The target is a putative toxin-antitoxin system toxin component of the PIN family: MGAVTKVVIDTNVFISAFGWDGKPEAVLSLMEQRKIVNCITNDIYSELQRVVACPKLKFSPTLQVNILEFVFSWSSFVQPKETVAVIADDPDDDKILACAIAANASAIISGDPHLLSLGSYRSIPIMTPAQFLEHKH

The starting design is a 70-residue minibinder: VSEELFQRFLEEFREVVERGPSSEEVQEELRRIIKRLRKAIKNDDPEEALELMIRLQNRMLEILEEAWKQ

Modelled complex:
């Protein structure tokens, strides 16, 4: 039995996949196919709840339900082991890094320039959805 | 909320809440919320369904976090 690839998907990737252009949708398809497992912490999930409710996004209650249930159902919840303080003025990005360490993830998937500029963190590569899909999975 | 996603949510509830160390009082509270959630879905009331789903998920995450502390 091959090991399932563990990833940490930044909140903005889920927002884009459901709300806008659907370009990250192929990553969500890999989750449904069980080829990857998204790892998430309680703090990151609580952030997702706040973000989908943001009035600027204008997401309907139905869309908010669909996003939240998808992520809750298809993610593995992990306990963070350590606090990370790498990116000044962006504690939400530090939570992504801490989650990746706790999960021993193979990749971090994000569109955020701050995370992407790191290239990697403790040997965990940080890449866009498009870059991740270019790797064989 | 589709029926498929609701059934998956119920299974997650059972695994987190009923099989974990949660008290009978907590489990009964959550079952009442689940009944309201099912009714909101049946009545096509997505604002109520969203509120109830978030409430239920937050309680499940609290139980999970409490279990990790032990």
């Amino acid at each position: 039995m091959g090991a399932v690839t563990k990833v940490v998907i930044d909140t903005n990737v889920f927002i884009s996949a459901f709300g806008w252009d659907g370009k990250p949708e192929a990553v969500l398809s890999l989750m449904e196919q069980r080829k990857i497992v998204n790892c998430i912490t309680n703090d990151i999930y609580s952030e997702l709840q706040r973000v989908v409710a943001c009035p600027k996004l204008k997401f309907s209650p139905t869309l908010q339900v669909n996003i939240l249930e998808f992520v809750f159902s298809w993610s593995s919840f992990v306990q963070p082991k350590e606090t990370v303080a790498v990116i000044a003025d962006d504690p939400d990005d530090d939570k992504i890094l801490a989650c990746a360490i706790a999960a021993n993830a193979s990749a971090i998937i994000s569109g955020d320039p701050h995370l992407l500029s790191l290239g990697s963190y403790r040997s965990i590569p940080i890449m866009t959805p498009a870059q991740f899909l270019e790797h064989k999975h | 909320v589709s029926e498929e996603l609701f059934q998956r949510f119920l299974e997650e509830f059972r695994e987190v809440v009923e099989r974990g160390p949660s008290s009978e009082e907590v489990q009964e509270e959550l079952r009442r919320i689940i009944k309201r959630l099912r009714k909101a879905i049946k009545n096509d009331d997505p604002e109520e369904a969203l509120e109830l789903m978030i409430r239920l998920q937050n309680r499940m995450l609290e139980i999970l976090e409490e279990a990790w502390k032990q």

The site is mostly helical. Binder helix 3 lies along a hydrophobic strip of target residues P61, V65, L68, F72 and F77, and hydrogen-bonds to target N42, Y45 and Q49 beside it. Helix 1 adds a contact from R8 to target S73. All structures and binding outcomes here are computed, not measured.

Each design edits the current lead, initially the starting design. Residues belong to the binder unless identified as the target's.

## Design 1

V1L/R8L/F9Y/E47Y is predicted to be damaging. L1 gains contact with target V65 and Y9 with target E69, while Y47 stays against target P61. However, L8 gives up target S73 and only grazes target E69, and P46 loses target P61. These losses may outweigh the gains, and the starting design remains the current lead.

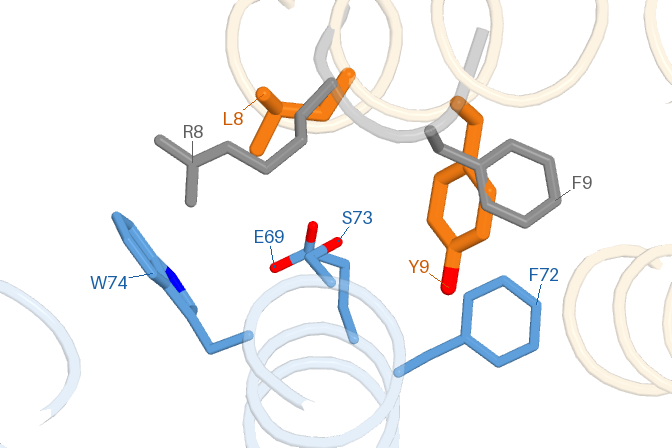
R8L and F9Y near target E69, F72 and S73, with old side chains gray, new ones orange and target residues blue. Here and below, any dashes link polar atoms that lie close in one sampled model; a bond that most other predictions lack is treated as absent in the text.

## Design 2

R8W/P46T/L64E is expected to hurt badly. The original residues touch target S73, P61/T62 and F77, respectively. The variant cannot be placed reliably, so its contacts are unknown, but putting a charged glutamate against the ring of target F77 is a plausible cost.

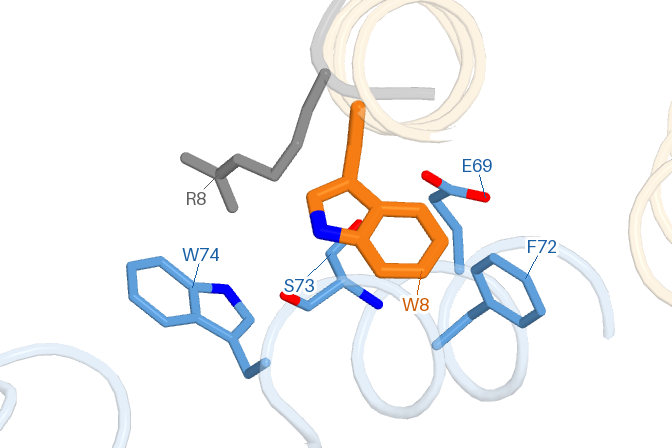
R8W, overlaid on the earlier design's pose, near target E69, F72 and S73.

## Design 3

With F9K/N58Y/L61V, predicted affinity is much lower, and no dependable binding mode emerges. In the current lead, N58 hydrogen-bonds to target Q49, and L61 nestles among target N42, F72 and F77. A bulky tyrosine may disrupt that bond, and a shorter valine may leave a gap. F9 has no stable target contact to lose.

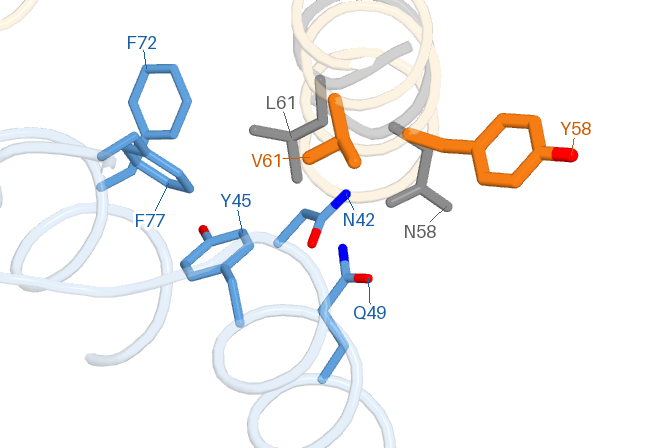
L61V and N58Y with target N42, Q49, F72 and F77.

## Design 4

F9R/Q57L/W68V is predicted to be severely damaging, leaving the bound arrangement uncertain. Leucine cannot reproduce the hydrogen bond from Q57 to target Y45, and valine is probably too small to cover target F77, V78 and Q79 as W68 does. Either could contribute.

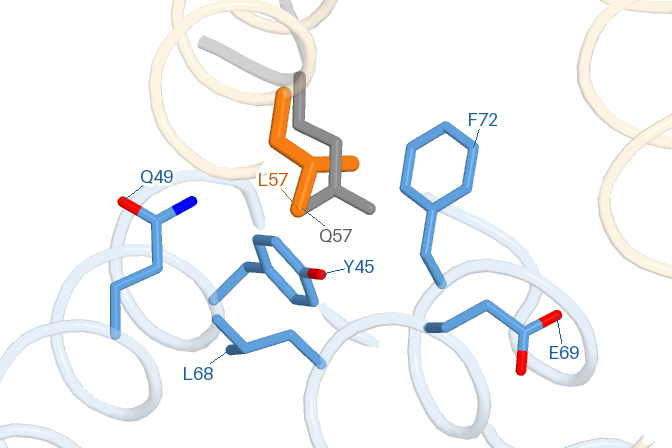
Q57L beside target Y45, Q49 and F72.

## Design 5

F9I/Q57N/L64F is predicted to be advantageous and becomes the current lead. I9 meets target E69, where F9 had no stable contact. The shorter N57 keeps the hydrogen bond to target Y45 and the contact with target F72. F64 reaches both target F72 and F77, whereas leucine reached only the latter, suggesting that a ring suits this aromatic patch.

Elsewhere, L5 gains target V65 and N66, and E65 hydrogen-bonds to target N42, although P46 loosens from target P61 and L61 from target F72. No single edit can take the credit.

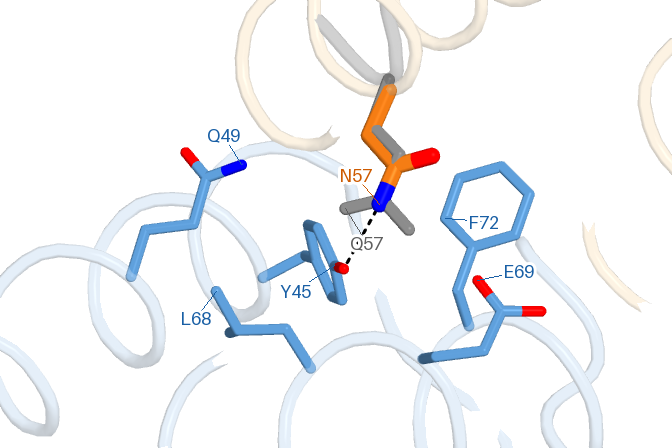
Q57N beside target Y45, Q49 and F72.

## Design 6

Predicted affinity is far lower with P46V/F64Y, and the complex is too uncertain to interpret. P46 only brushes target P61 and T62, while F64 rests against target F72 and F77. The added hydroxyl may be poorly accommodated there, or replacing proline may alter the beginning of helix 3.

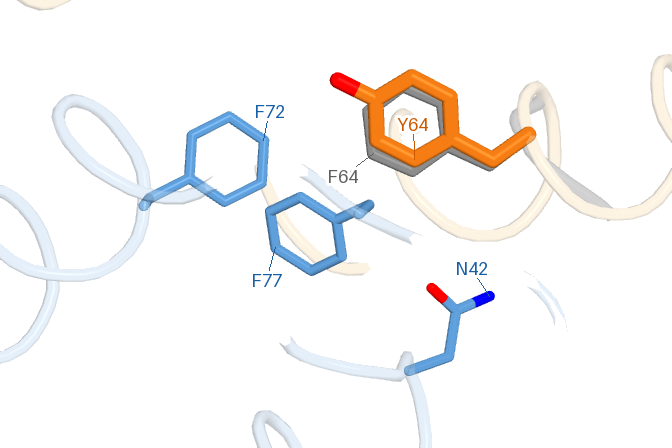
F64Y with target N42, F72 and F77.

## Design 7

L5I/L50A/M53F/N57R is expected to hurt greatly, and the binder finds no convincing position. L5, L50 and M53 all touch target V65 in the current lead, so this patch is reshaped from several sides. Alanine removes hydrophobic surface, and arginine may be too long where N57 bonds to target Y45.

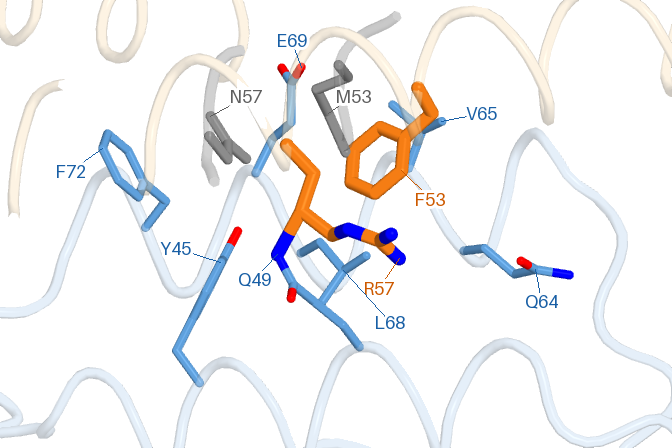
M53F and N57R near target Y45, V65, L68 and F72.

## Design 8

E12K/L61Q is predicted to be highly damaging. Lysine might relieve repulsion between E12 and target E69, but E12 also touches target F72 and hydrogen-bonds to target S73. Glutamine, meanwhile, introduces a polar group where L61 meets target N42, Y45 and F77. With no trustworthy placement, these effects cannot be separated.

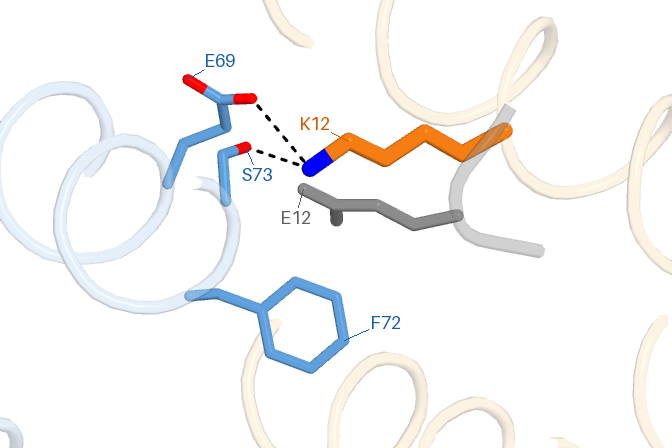
E12K near target E69, F72 and S73.

## Design 9

L5D/M53V/N58Q gives much lower predicted affinity and no reliable complex. Aspartate puts a negative charge where L5 touches target V65, N66 and the acidic E69, a likely mismatch. Valine may also fall short of target V65 and L68, and the longer Q58 may misalign the hydrogen bond to target Q49.

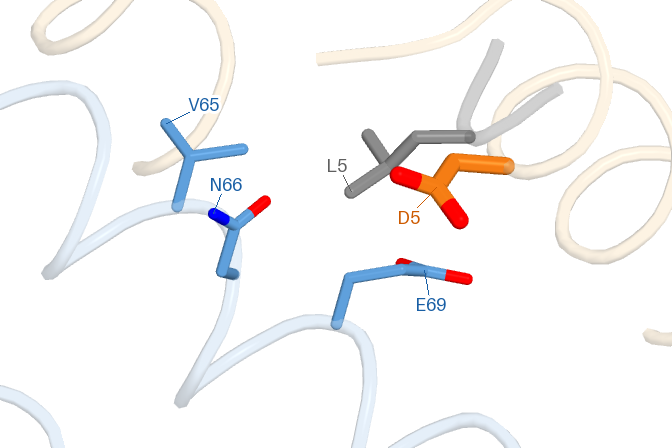
L5D, overlaid on the earlier design's pose, with target V65, N66 and E69.

## Design 10

V1I/L5Y/L50F/N57Q is expected to hurt substantially. Every edit enlarges a side chain, and V1, L5 and L50 already converge on target V65. Crowding is possible, although the variant's position is too uncertain to show it.

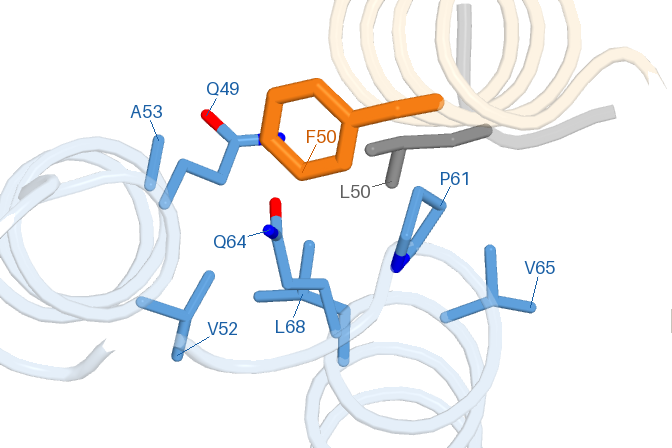
L50F near target P61, Q64, V65 and L68.

## Design 11

For M53F/L61Y/F64S, predicted affinity falls sharply, and no clear binding mode remains. Serine removes the ring that covers target F72 and F77, while tyrosine may not fit the space L61 occupies beside target N42 and Y45. The effect of replacing M53, next to target V65 and L68, is unresolved.

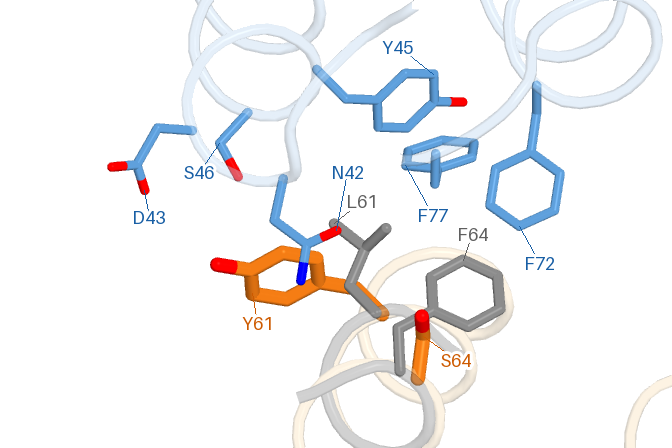
L61Y and F64S, overlaid on the earlier design's pose, with target N42, Y45, F72 and F77.

## Design 12

L5F/A67S is predicted to be strongly damaging. F5 keeps target E69 but trades target V65 and N66 for F72. V1 shifts from target V65 to E69, I9 loses target E69, and E12 loses target F72. A new hydrogen bond from S2 to target E69 apparently does not compensate. Position 67 has no lasting target contact before or after, so displacement of helix 1 by the ring is the likelier cause.

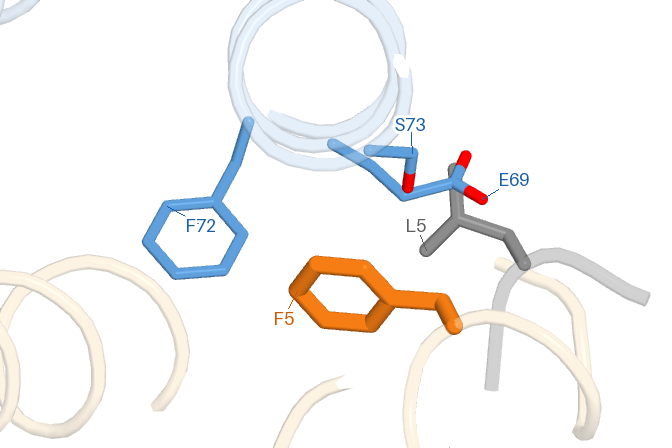
L5F near target E69, F72 and S73, with the old binder overlaid on the new pose.

## Design 13

V1Q/L5I/L50F/F64W is expected to hurt considerably, and its contacts cannot be assigned with confidence. The first three edits change the polarity, branching or size of side chains surrounding target V65. Tryptophan may also be too large where F64 meets target F72 and F77.

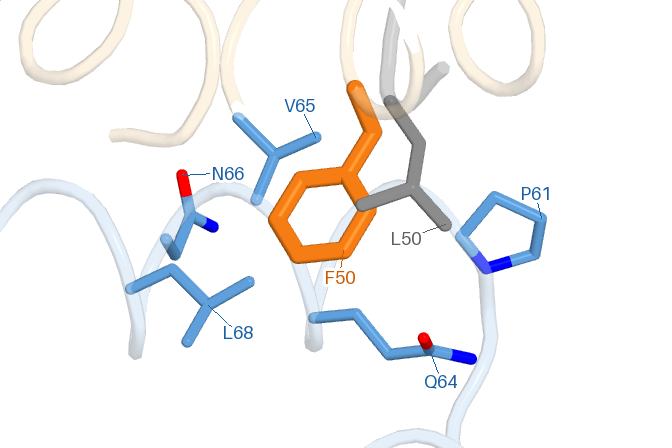
L50F, overlaid on the earlier design's pose, near target P61, Q64 and V65.

## Design 14

With I54V/N57Q/M60L/W68Y, predicted affinity is far lower. Q57 hydrogen-bonds to target E69 as well as Y45, and L60 retains target F72. But V54 only skims target L68, and Y68 holds just target Q79, where W68 also covered target N42, F77 and V78. F64 loses target F72, although L61 gains it. The lost packing seems to outweigh an extra hydrogen bond.

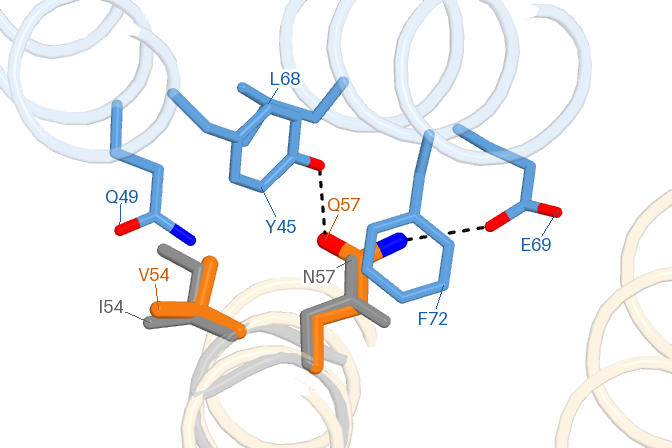
N57Q and I54V with target Y45, Q49, L68 and E69.

## Design 15

E12Y/M53Y is expected to help, and this design replaces design 5 as the current lead. Y12 gives up the hydrogen bond to target S73 but stays against target F72 and S73, and it removes a negative charge near target E69. Y53 preserves methionine's contacts with target V65 and L68 and extends to target E69.

R8 now forms a salt bridge with target E69, and V1 gains a backbone hydrogen bond to target T62. Better charge matching and broader packing may both contribute.

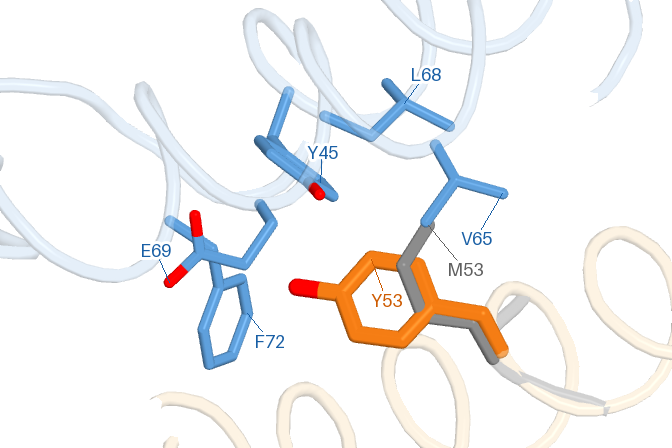
M53Y with target V65, L68 and E69.

## Design 16

L5E/I54L lowers predicted affinity. E5 still touches target N66 and E69, but it loses target V65 and brings like charges together. V1 also loses its hold on target T62, and L61 on target F72. L54 sits more firmly against target Q49 than isoleucine did, apparently too little to offset these costs.

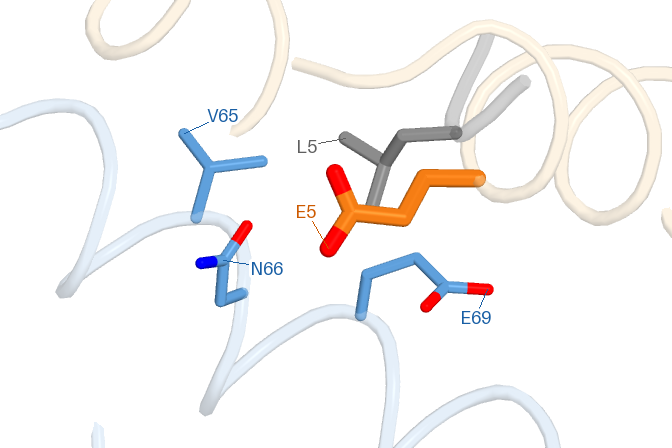
L5E near target V65, N66 and E69.

## Design 17

Predicted affinity is higher with V1M/Y12H/F13R/P46L, which becomes the current lead. M1 lacks valine's backbone hydrogen bond to target T62 but extends to target P61, which L46 also contacts more firmly than proline did. H12 hydrogen-bonds to target S73 and leaves target F72 to R13.

Unlike F13, which had no stable target contact, R13 forms a salt bridge with target E69, as R8 loses its own. Y53 gains hydrogen bonds to the side chain and backbone of target E69, and N57 gains one to target Q49. The benefit plausibly combines this polar network with better hydrophobic cover of target P61.

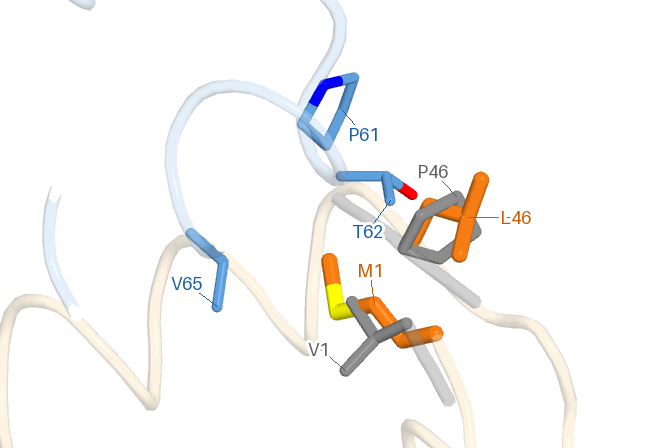
V1M and P46L with target P61, T62 and V65.

## Design 18

L46Y/L50Y/Y53H/E65K is predicted to be very damaging, with no credible bound arrangement. Two tyrosines may crowd target P61 where the leucines fit, and the shorter histidine may miss the hydrogen bonds from Y53 to target E69. E65 has only a marginal contact with target N42 to lose.

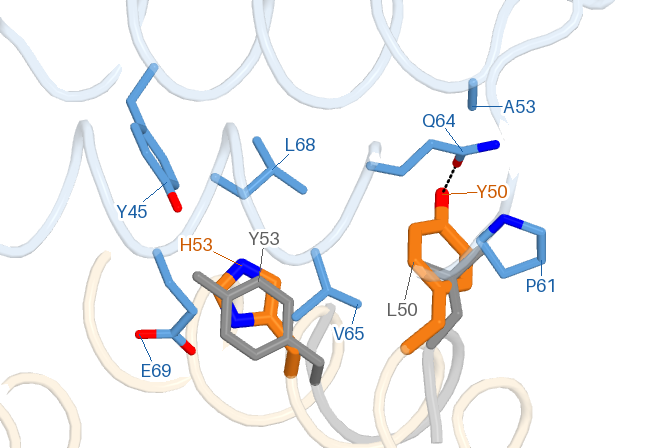
Y53H and L50Y near target P61, Q64, L68 and E69.

## What the predictions favor

The best overall is design 17, with far higher predicted affinity than the start. It carries V1M/F9I/E12H/F13R/P46L/M53Y/Q57N/L64F: MSEELFQRILEHRREVVERGPSSEEVQEELRRIIKRLRKAIKNDDLEEALELYIRLNNRMLEIFEEAWKQ

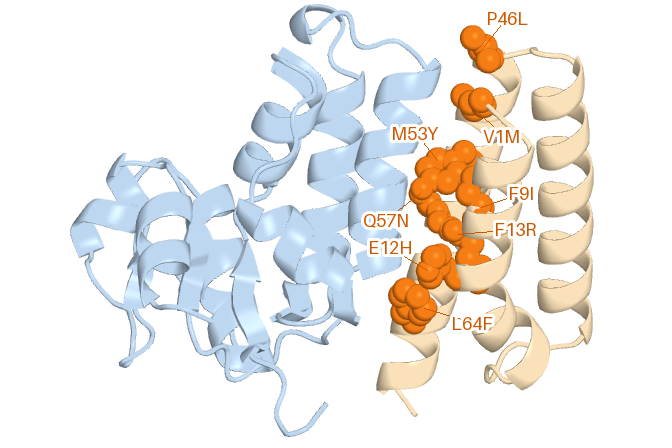
The final complex, with the target pale blue, the binder pale orange and side chains that differ from the start as orange spheres.

The predictions favor hydrophobic cover at both ends of the site. Aliphatic M1, L46 and L50 surround target P61, while M60, L61, F64 and the broad W68 ring cover the region around target F72 and F77. Between them, the short amides N57 and N58 supply hydrogen bonds to the polar edge formed by target Y45 and Q49.

Around target E69, they favor a positive charge at position 13, a hydrogen-bonding tyrosine at 53, and aliphatic side chains at 5 and 9, with H12 bonding to target S73 nearby.

They disfavor acidic residues close to target E69, aromatic rings at 5 or 50, smaller residues at 68, and the tested replacements for L61 and F64. Because every design combines edits, these preferences are inferences from combinations, and none is established for a single residue alone.